Interviewer: The target is the Transcription regulator PadR C-terminal domain-containing protein from Streptomyces.
Target sequence: MLRVFILGVLTPLEAVTCLSPEAARAAEGHAGLRRLDAAVGWGDDRLSVYGRLALEYGLRMTAMHEEWASWAQEQVAELT
Starting binder, a minibinder of 79 residues: SLEEELKKKKKKLKKIKKELKRGKKVKKKVEKEKAQNPGGYSGPIQFALDVVEAVIEILEKEEEELEEEIEELEEEIAQ

Predicted starting complex, target first:
């Protein structure tokens, strides 16, 4: 959230420089969570029920964060 | 009967111990993925770790309570 407020004081190049690493970190986090999903071997026990919820939250959050960062970079690029 | 109740509790304890062993393996896998992200804090991966740790803690408490109940039943049957 703090990074969004800072964008207004940066040049377009500076804003892209902040946003590109965010997209990369989100993509890396998403890939890591997908590796975990493949590796765990889920069943129907309590660990599986709550673990899947936590994992799905993380998958959706990292995907949304990457999508937002990519969109924001495109918006900023239009200013140049 | 007391013997039937003891058998049910022992079966439940065995299931809990199996789930705990698996949960500790899952925790290690989550910790490994967290370590492979050296660029700083990863909120989503930390959230997954926190949830797995919470489930493990709950199961450890249930294991302890069940072991105590089994001990009491075994003493009662032995009298």
């Amino acid at each position: 959230m703090l990074r969004v407020f800072i964008l207004g004081v940066l040049t377009p190049l500076e804003a892209v420089t902040c946003l590109s690493p965010e997209a990369a970190r989100a993509a890396e986090g998403h890939a890591g969570l997908r590796r975990l999903d493949a590796a765990v071997g889920w069943g129907d026990d309590r660990l599986s029920v709550y673990g899947r919820l936590a994992l799905e939250y993380g998958l959706r959050m990292t995907a949304m964060h990457e999508e937002w960062a990519s969109w924001a970079q495109e918006q900023v690029a239009e200013l140049t | 009967s007391l013997e039937e109740e003891l058998k049910k509790k022992k079966k439940k304890l065995k299931k809990i111990k199996k789930e705990l062993k698996r949960g500790k393996k899952v925790k290690k896998k989550v910790e490994k993925e967290k370590a492979q992200n050296p660029g700083g804090y990863s909120g989503p991966i930390q959230f997954a770790l926190d949830v797995v740790e919470a489930v493990i803690e709950i199961l450890e408490k249930e294991e302890e309570e069940l072991e105590e109940e089994i001990e009491e039943l075994e003493e009662e049957i032995a009298q």
Both the structures and the verdicts here are computed, so "better" or "worse" means what a model expects, not what an experiment has shown. The starting design is the first incumbent. What happens with the double mutant E33R plus E62T?

Designer: Both positions are acidic in the incumbent. E33, on the binder's helix 1, rests against the target's G32 and forms a salt bridge with its R35. E62, on helix 2, forms a salt bridge with the target's R46. The double mutant is predicted to impair binding, so the incumbent stays. Its modelled pose is too uncertain to read new contacts from. A likely reason is charge: R33 brings a positive charge towards R35, and T62 has none to offer R46. The pair doesn't show which mutation matters more.

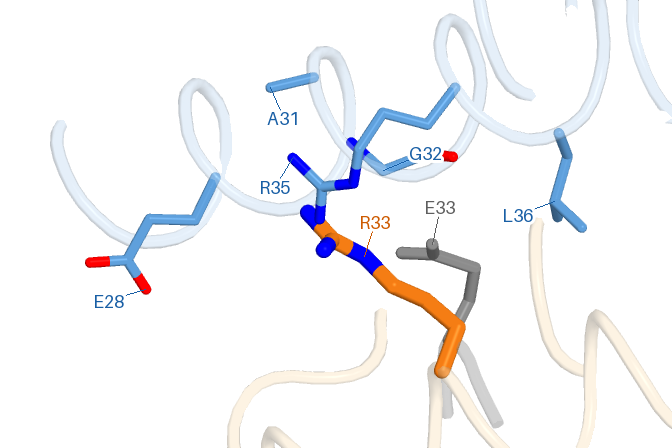
E33R on the binder, laid onto the earlier design's pose, with the old side chain in gray, the new one in orange and target residues E28, A31, G32, R35 and L36 in blue. Here and below, any dashes link polar atoms that lie close in one sampled model; the discussion ignores those that don't recur across predictions.

Interviewer: Now E62D alone, which keeps the acid but shortens it. How does that do?

Designer: The residue being replaced is the same E62, paired with the target's R46. This mutant is predicted to bind about as well as the incumbent, which therefore stays. D62 keeps the salt bridge with R46. Presumably the negative charge counts for more here than the length of the side chain.

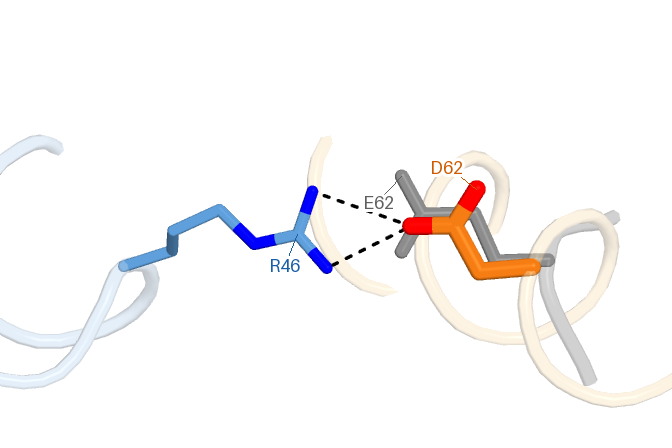
E62D on the binder, beside target residue R46.

Interviewer: Next is V55I, further back along helix 2. What does the extra carbon do?

Designer: V55 sits against the target's L47 and Y50, a greasy patch. Enlarging it leaves predicted binding essentially unchanged, and V55 is kept. I55 touches the same two residues, so the added bulk seems to find nothing new to cover.

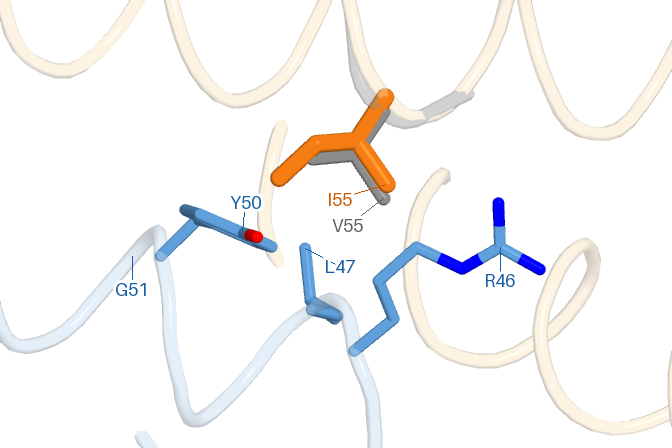
V55I on the binder, near target residues R46, L47, Y50 and G51.

Interviewer: The next mutant joins K29L on helix 1 with A48F on helix 2. What were the old residues doing?

Designer: K29's side chain hydrogen-bonds to the backbone of the target's A39, while A48 only grazes the target's A54. The double mutant is predicted to improve binding by a large margin and becomes the incumbent, with both mutations carried forward. L29 now rests against A39, and F48 reaches L36, W42, G51, A54 and L55 on the target. The likely reason is that two larger or greasier side chains cover more nonpolar surface, with F48 adding an aromatic ring near W42. How the gain divides between them is unknown.

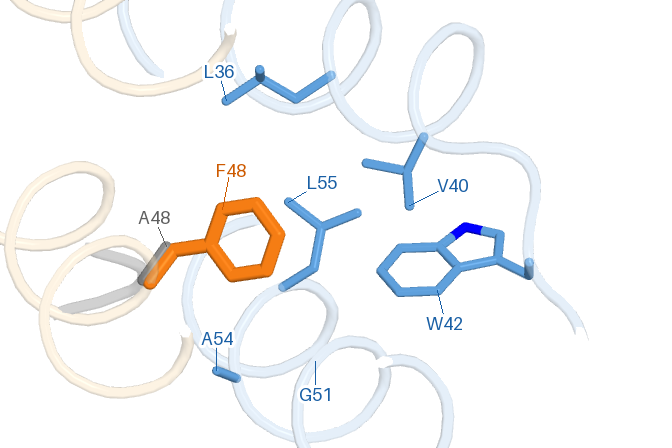
A48F on the binder, among target residues L36, V40, W42, G51, A54 and L55.

Interviewer: E33 comes up again, this time as E33Q, together with L59W on helix 2. What is at stake?

Designer: In the new incumbent, E33 touches the target's G32 and L36 and keeps its salt bridge with R35. L59 makes only slight contact with the target's R46. This mutant is predicted to impair binding, and it is dropped. Q33 still lies against G32 and L36 but has only a hydrogen bond to R35, and W59 covers R46 and L47. Meanwhile the binder's E19 loses its contacts with D45 and with the backbone of R46 and L47. Losing the charge at position 33 may contribute, but L59W changes too, so neither mutation can be blamed alone.

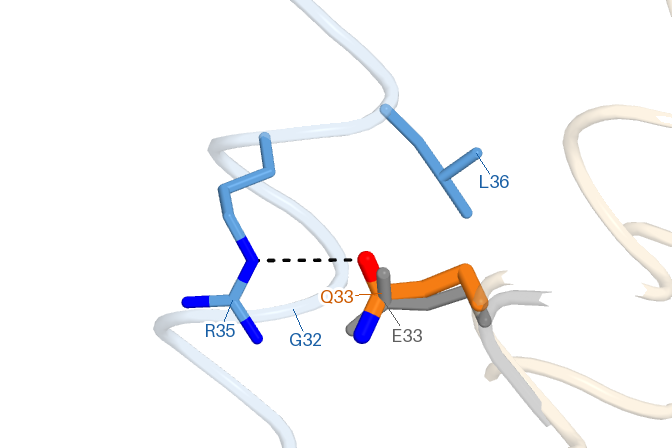
E33Q on the binder, beside target residues G32, R35 and L36.

Interviewer: V26Q puts a polar side chain in the middle of helix 1. What did the valine touch?

Designer: V26 lies against the target's V40 and L47. Despite the change in polarity, predicted binding is about the same, and the incumbent keeps its valine. Q26 still touches V40 and L47, and small shifts elsewhere bring both gains and losses. One might expect a polar group to cost something beside two greasy residues, and the contacts don't explain why it doesn't.

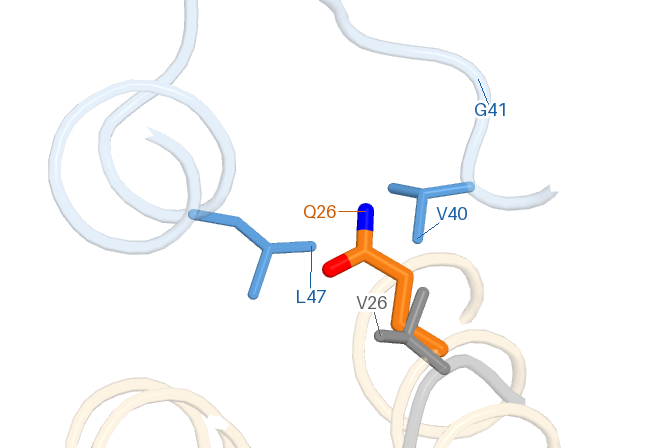
V26Q on the binder, near target residues V40, G41 and L47.

Interviewer: One turn along that helix is V30I, another single mutation that adds one carbon. What is it facing?

Designer: V30 sits against the target's L36. The mutant is predicted to improve binding and takes over as the incumbent, carrying I30 forward. I30 still touches L36, so the list of partners at this position doesn't change. The plausible reason is size: a slightly larger greasy side chain can cover more of a leucine. Because this mutation is tried alone, the gain belongs to it, including any small shifts it causes nearby.

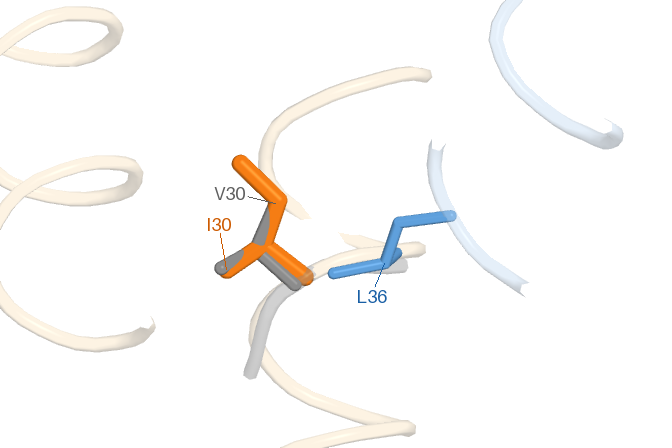
V30I on the binder, against target residue L36.

Interviewer: What about K8Q on helix 1 with K61V on helix 2, two lysines replaced at once?

Designer: Neither K8 nor K61 has a steady contact with the target. The double mutant is predicted to leave binding about where it was, and neither mutation is kept. Q8 and V61 touch nothing steadily either, which fits the flat result.

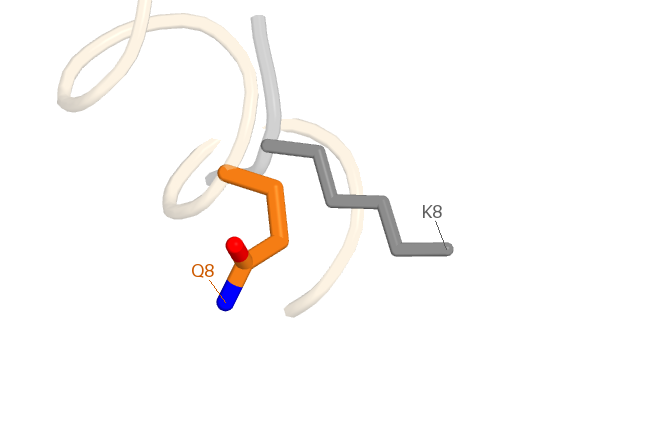
K8Q on the binder, with no target residue close enough to be drawn.

Interviewer: Then I30V, which restores the earlier valine, is paired with L59Y. What are the starting contacts?

Designer: I30 rests against the target's L36, and L59 just grazes the target's R46. Together the two mutations are predicted to impair binding, so I30 and L59 remain. V30 still touches L36 and Y59 gains contact with R46, but the binder's E19 loses its hydrogen bonds to the backbone of R46 and L47. Giving back the isoleucine's extra bulk probably hurts, in line with the single mutant V30I. What Y59 contributes can't be separated out.

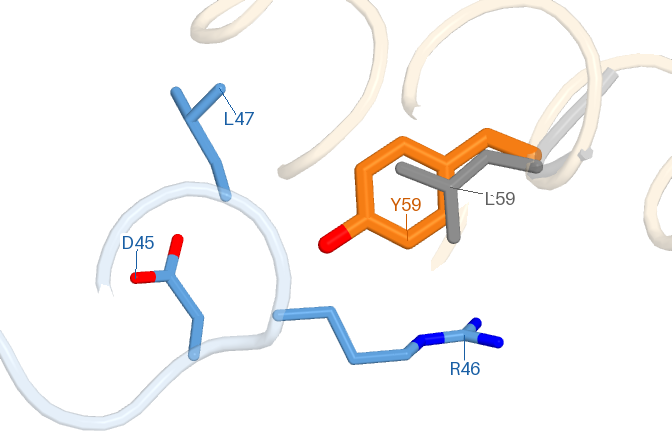
L59Y on the binder, near target residues D45, R46 and L47.

Interviewer: Moving to the loop between the helices, the next mutant is G40A plus Y41D. What does the loop do before the change?

Designer: G40 has no steady contact, while Y41 lies against the target's R25 and T62. This mutant is predicted to improve binding, and it becomes the incumbent with both loop mutations carried forward. A40 now touches the target's E28. D41 gives up T62 but stays against R25 and forms a backbone-to-backbone hydrogen bond with it. An acidic side chain beside an arginine is a sensible charge match, which may be part of the reason. The two mutations arrive together, so the credit stays shared.

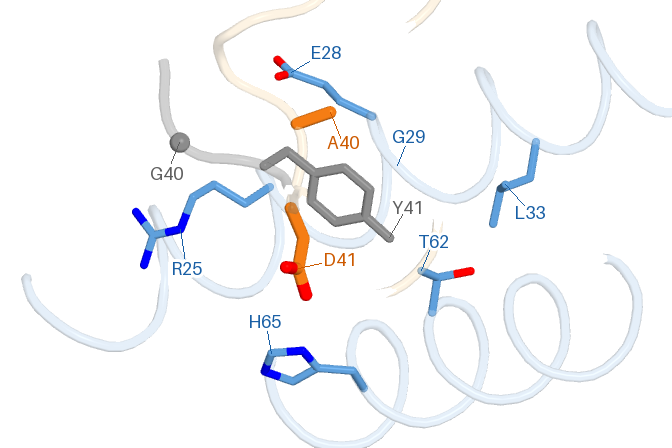
Y41D and G40A on the binder, near target residues R25, E28, G29, L33, T62 and H65.

Interviewer: E19 has come up several times. What happens when E19A is combined with K14R, both on helix 1?

Designer: E19 is a mixed case. Its side chain hydrogen-bonds to the backbone of the target's R46 and L47 and touches D45 and L47, yet its negative charge sits close to that of D45. K14 has no steady contact. Predicted binding barely moves, and the incumbent stays. A19 keeps only its contact with D45, and R14 touches nothing steadily. Perhaps losing the hydrogen bonds is offset by removing the like charge near D45.

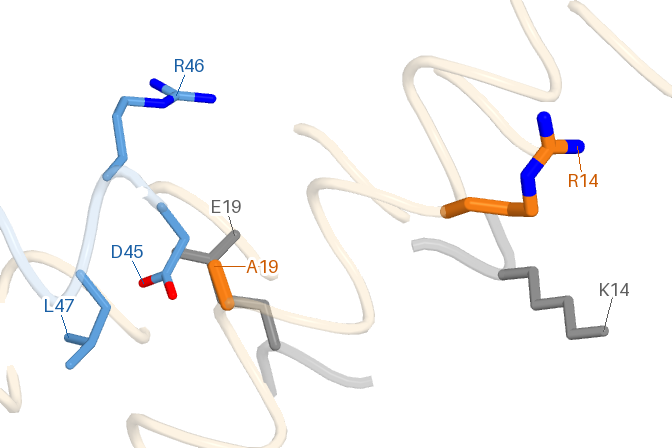
E19A and K14R on the binder, near target residues D45, R46 and L47.

Interviewer: And K12E on helix 1 with G39N in the loop?

Designer: K12 has no steady contact with the target, and G39 only skims R25 and E28. The mutant is predicted to bind about as well as the incumbent, which is retained. E12 still makes no steady contact, and N39 just grazes R25. With so little contact before or after, there is little for either mutation to change.

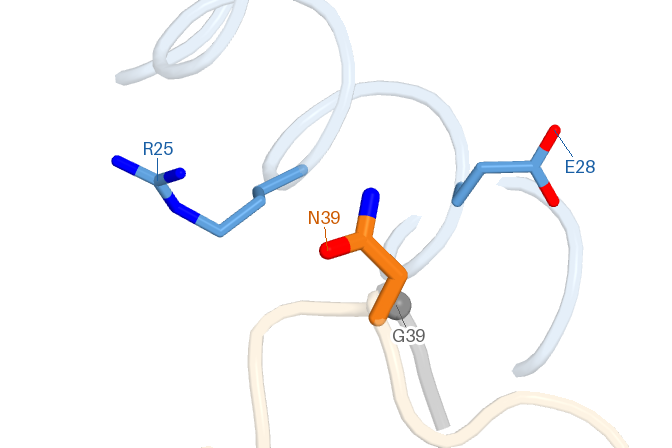
G39N on the binder, near target residues R25 and E28.

Interviewer: E19A returns, now with F48V. What would the phenylalanine be giving up?

Designer: In this incumbent, F48 touches the target's L36, W42, G51 and L55, and E19 has the contacts already described. Even so, predicted binding is about the same, and F48 and E19 both stay. V48 touches only A54, and A19 only D45. The binder's R22 and V26 gain contact with W42, and K25 gains a hydrogen bond to the backbone of V40. These shifts might compensate, but the contacts don't settle it. The result is a caution against treating F48 as indispensable.

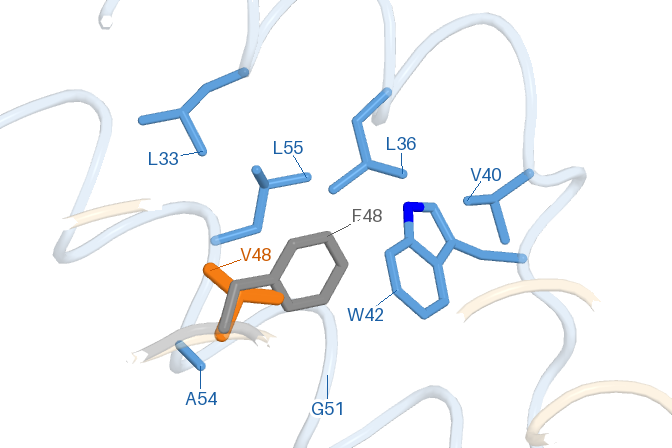
F48V on the binder, among target residues L33, L36, V40, W42, G51, A54 and L55.

Interviewer: Now R22S on helix 1, along with F48M. What does R22 hold?

Designer: A good deal: its side chain forms a salt bridge with the target's D45, hydrogen-bonds to S48 and to the backbone of G41, and lies against L47. F48 is placed as before. The double mutant is predicted to impair binding and is set aside. S22 has no steady contact left, whereas M48 still touches L36, W42, A54 and L55. Losing the positive charge opposite D45 is a likely cause, though F48M may add to it.

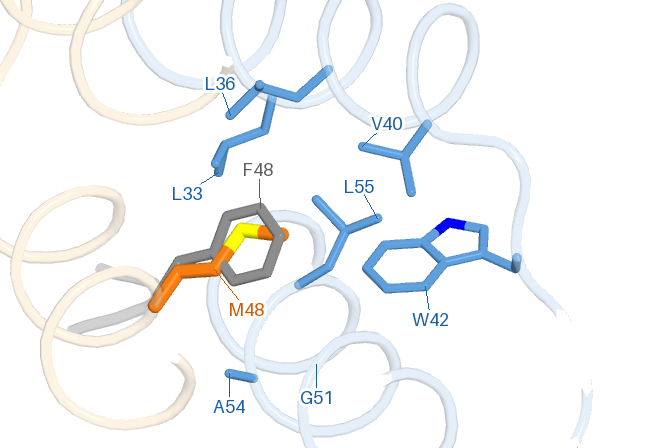
F48M on the binder, among target residues L33, L36, V40, W42, G51, A54 and L55.

Interviewer: The next pair is on helix 2: I45K and F48I. What surrounds I45?

Designer: I45 sits against the target's L36, the same leucine that F48 and I30 touch. This mutant is predicted to impair binding, so the incumbent holds. K45 only grazes L33, and I48 touches just A54 and L55. A charged lysine suits a leucine-rich patch poorly, which probably counts against it, but F48I changes at the same time.

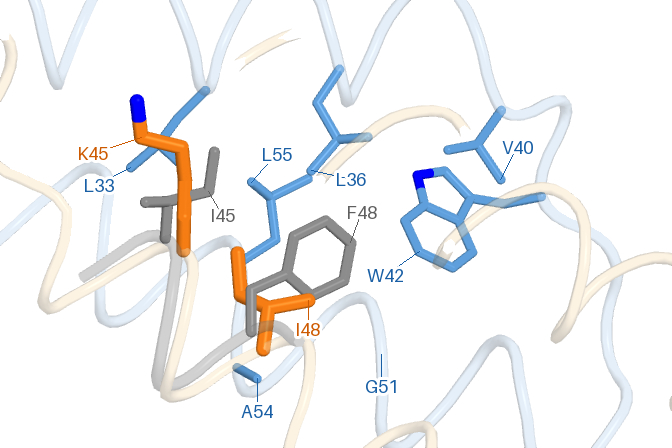
F48I and I45K on the binder, among target residues L33, L36, V40, W42, G51, A54 and L55.

Interviewer: And E33R once more, now with F48M?

Designer: E33 touches the target's G32 and L36 and pairs with R35, while F48 covers L36, W42, G51 and L55. The combination is predicted to impair binding severely, and the incumbent remains. R33 places its positive charge close to that of R35, so attraction probably gives way to repulsion. M48 keeps a similar set of neighbours, but the binder's D41 loses its contacts with R25. F48M is also present in the weaker R22S mutant, so its own share stays open.

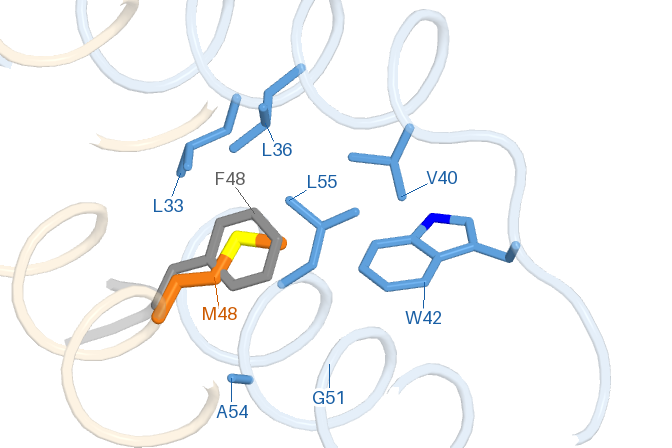
F48M on the binder in the mutant that also carries E33R, among target residues L33, L36, V40, W42, G51, A54 and L55.

Interviewer: Which design stands at the end?

Designer: The best is the incumbent formed by the loop mutant. It carries K29L, A48F, V30I, G40A and Y41D, and is predicted to bind far better than the starting design.
Final binder sequence: SLEEELKKKKKKLKKIKKELKRGKKVKKLIEKEKAQNPGADSGPIQFFLDVVEAVIEILEKEEEELEEEIEELEEEIAQ

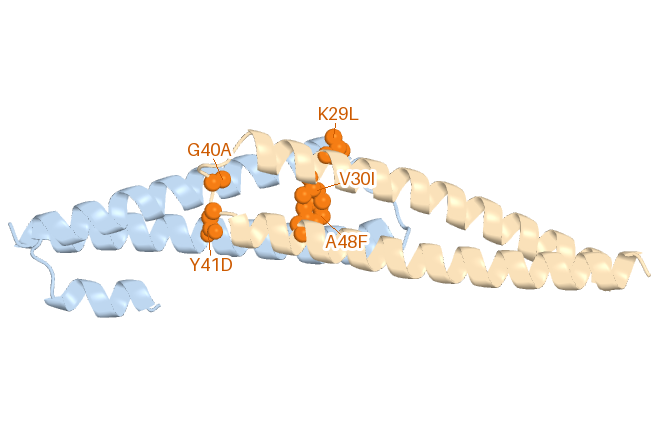
The whole final complex, with the target in pale blue, the binder in pale orange and the side chains that differ from the start as orange spheres.

Interviewer: So what does this target want from a binder?

Designer: The predictions favor greasy side chains over its nonpolar surface and charges that oppose its own. Position 30 is the clearest case: isoleucine against L36 is favored over valine. At position 45 a greasy residue looks preferable to lysine, though that rests on a double mutant. Leucine at 29 and phenylalanine at 48 arrive with a large gain, but valine at 48 holds up alongside E19A, so the phenylalanine may be replaceable. More bulk is not always useful, as V55I shows, and position 26 tolerates glutamine.

For charge, the predictions favor an acid at 33 facing R35. Both arginine mutants and the glutamine mutant do worse, always with a second mutation present. An acid at 62 suits R46, and aspartate serves as well as glutamate. Arginine at 22, facing D45, looks worth keeping, and aspartate at 41 near R25 is favored together with alanine at 40. E19 seems dispensable despite its many contacts.

What to avoid, then, is positive charge beside R35, probably lysine against the leucines, and the loss of R22's charge opposite D45. Aromatic residues at 59 appear only in weaker double mutants, so they remain unproven rather than ruled out. Changes at positions without steady contact, such as 8, 12, 14 and 61, are expected to matter little.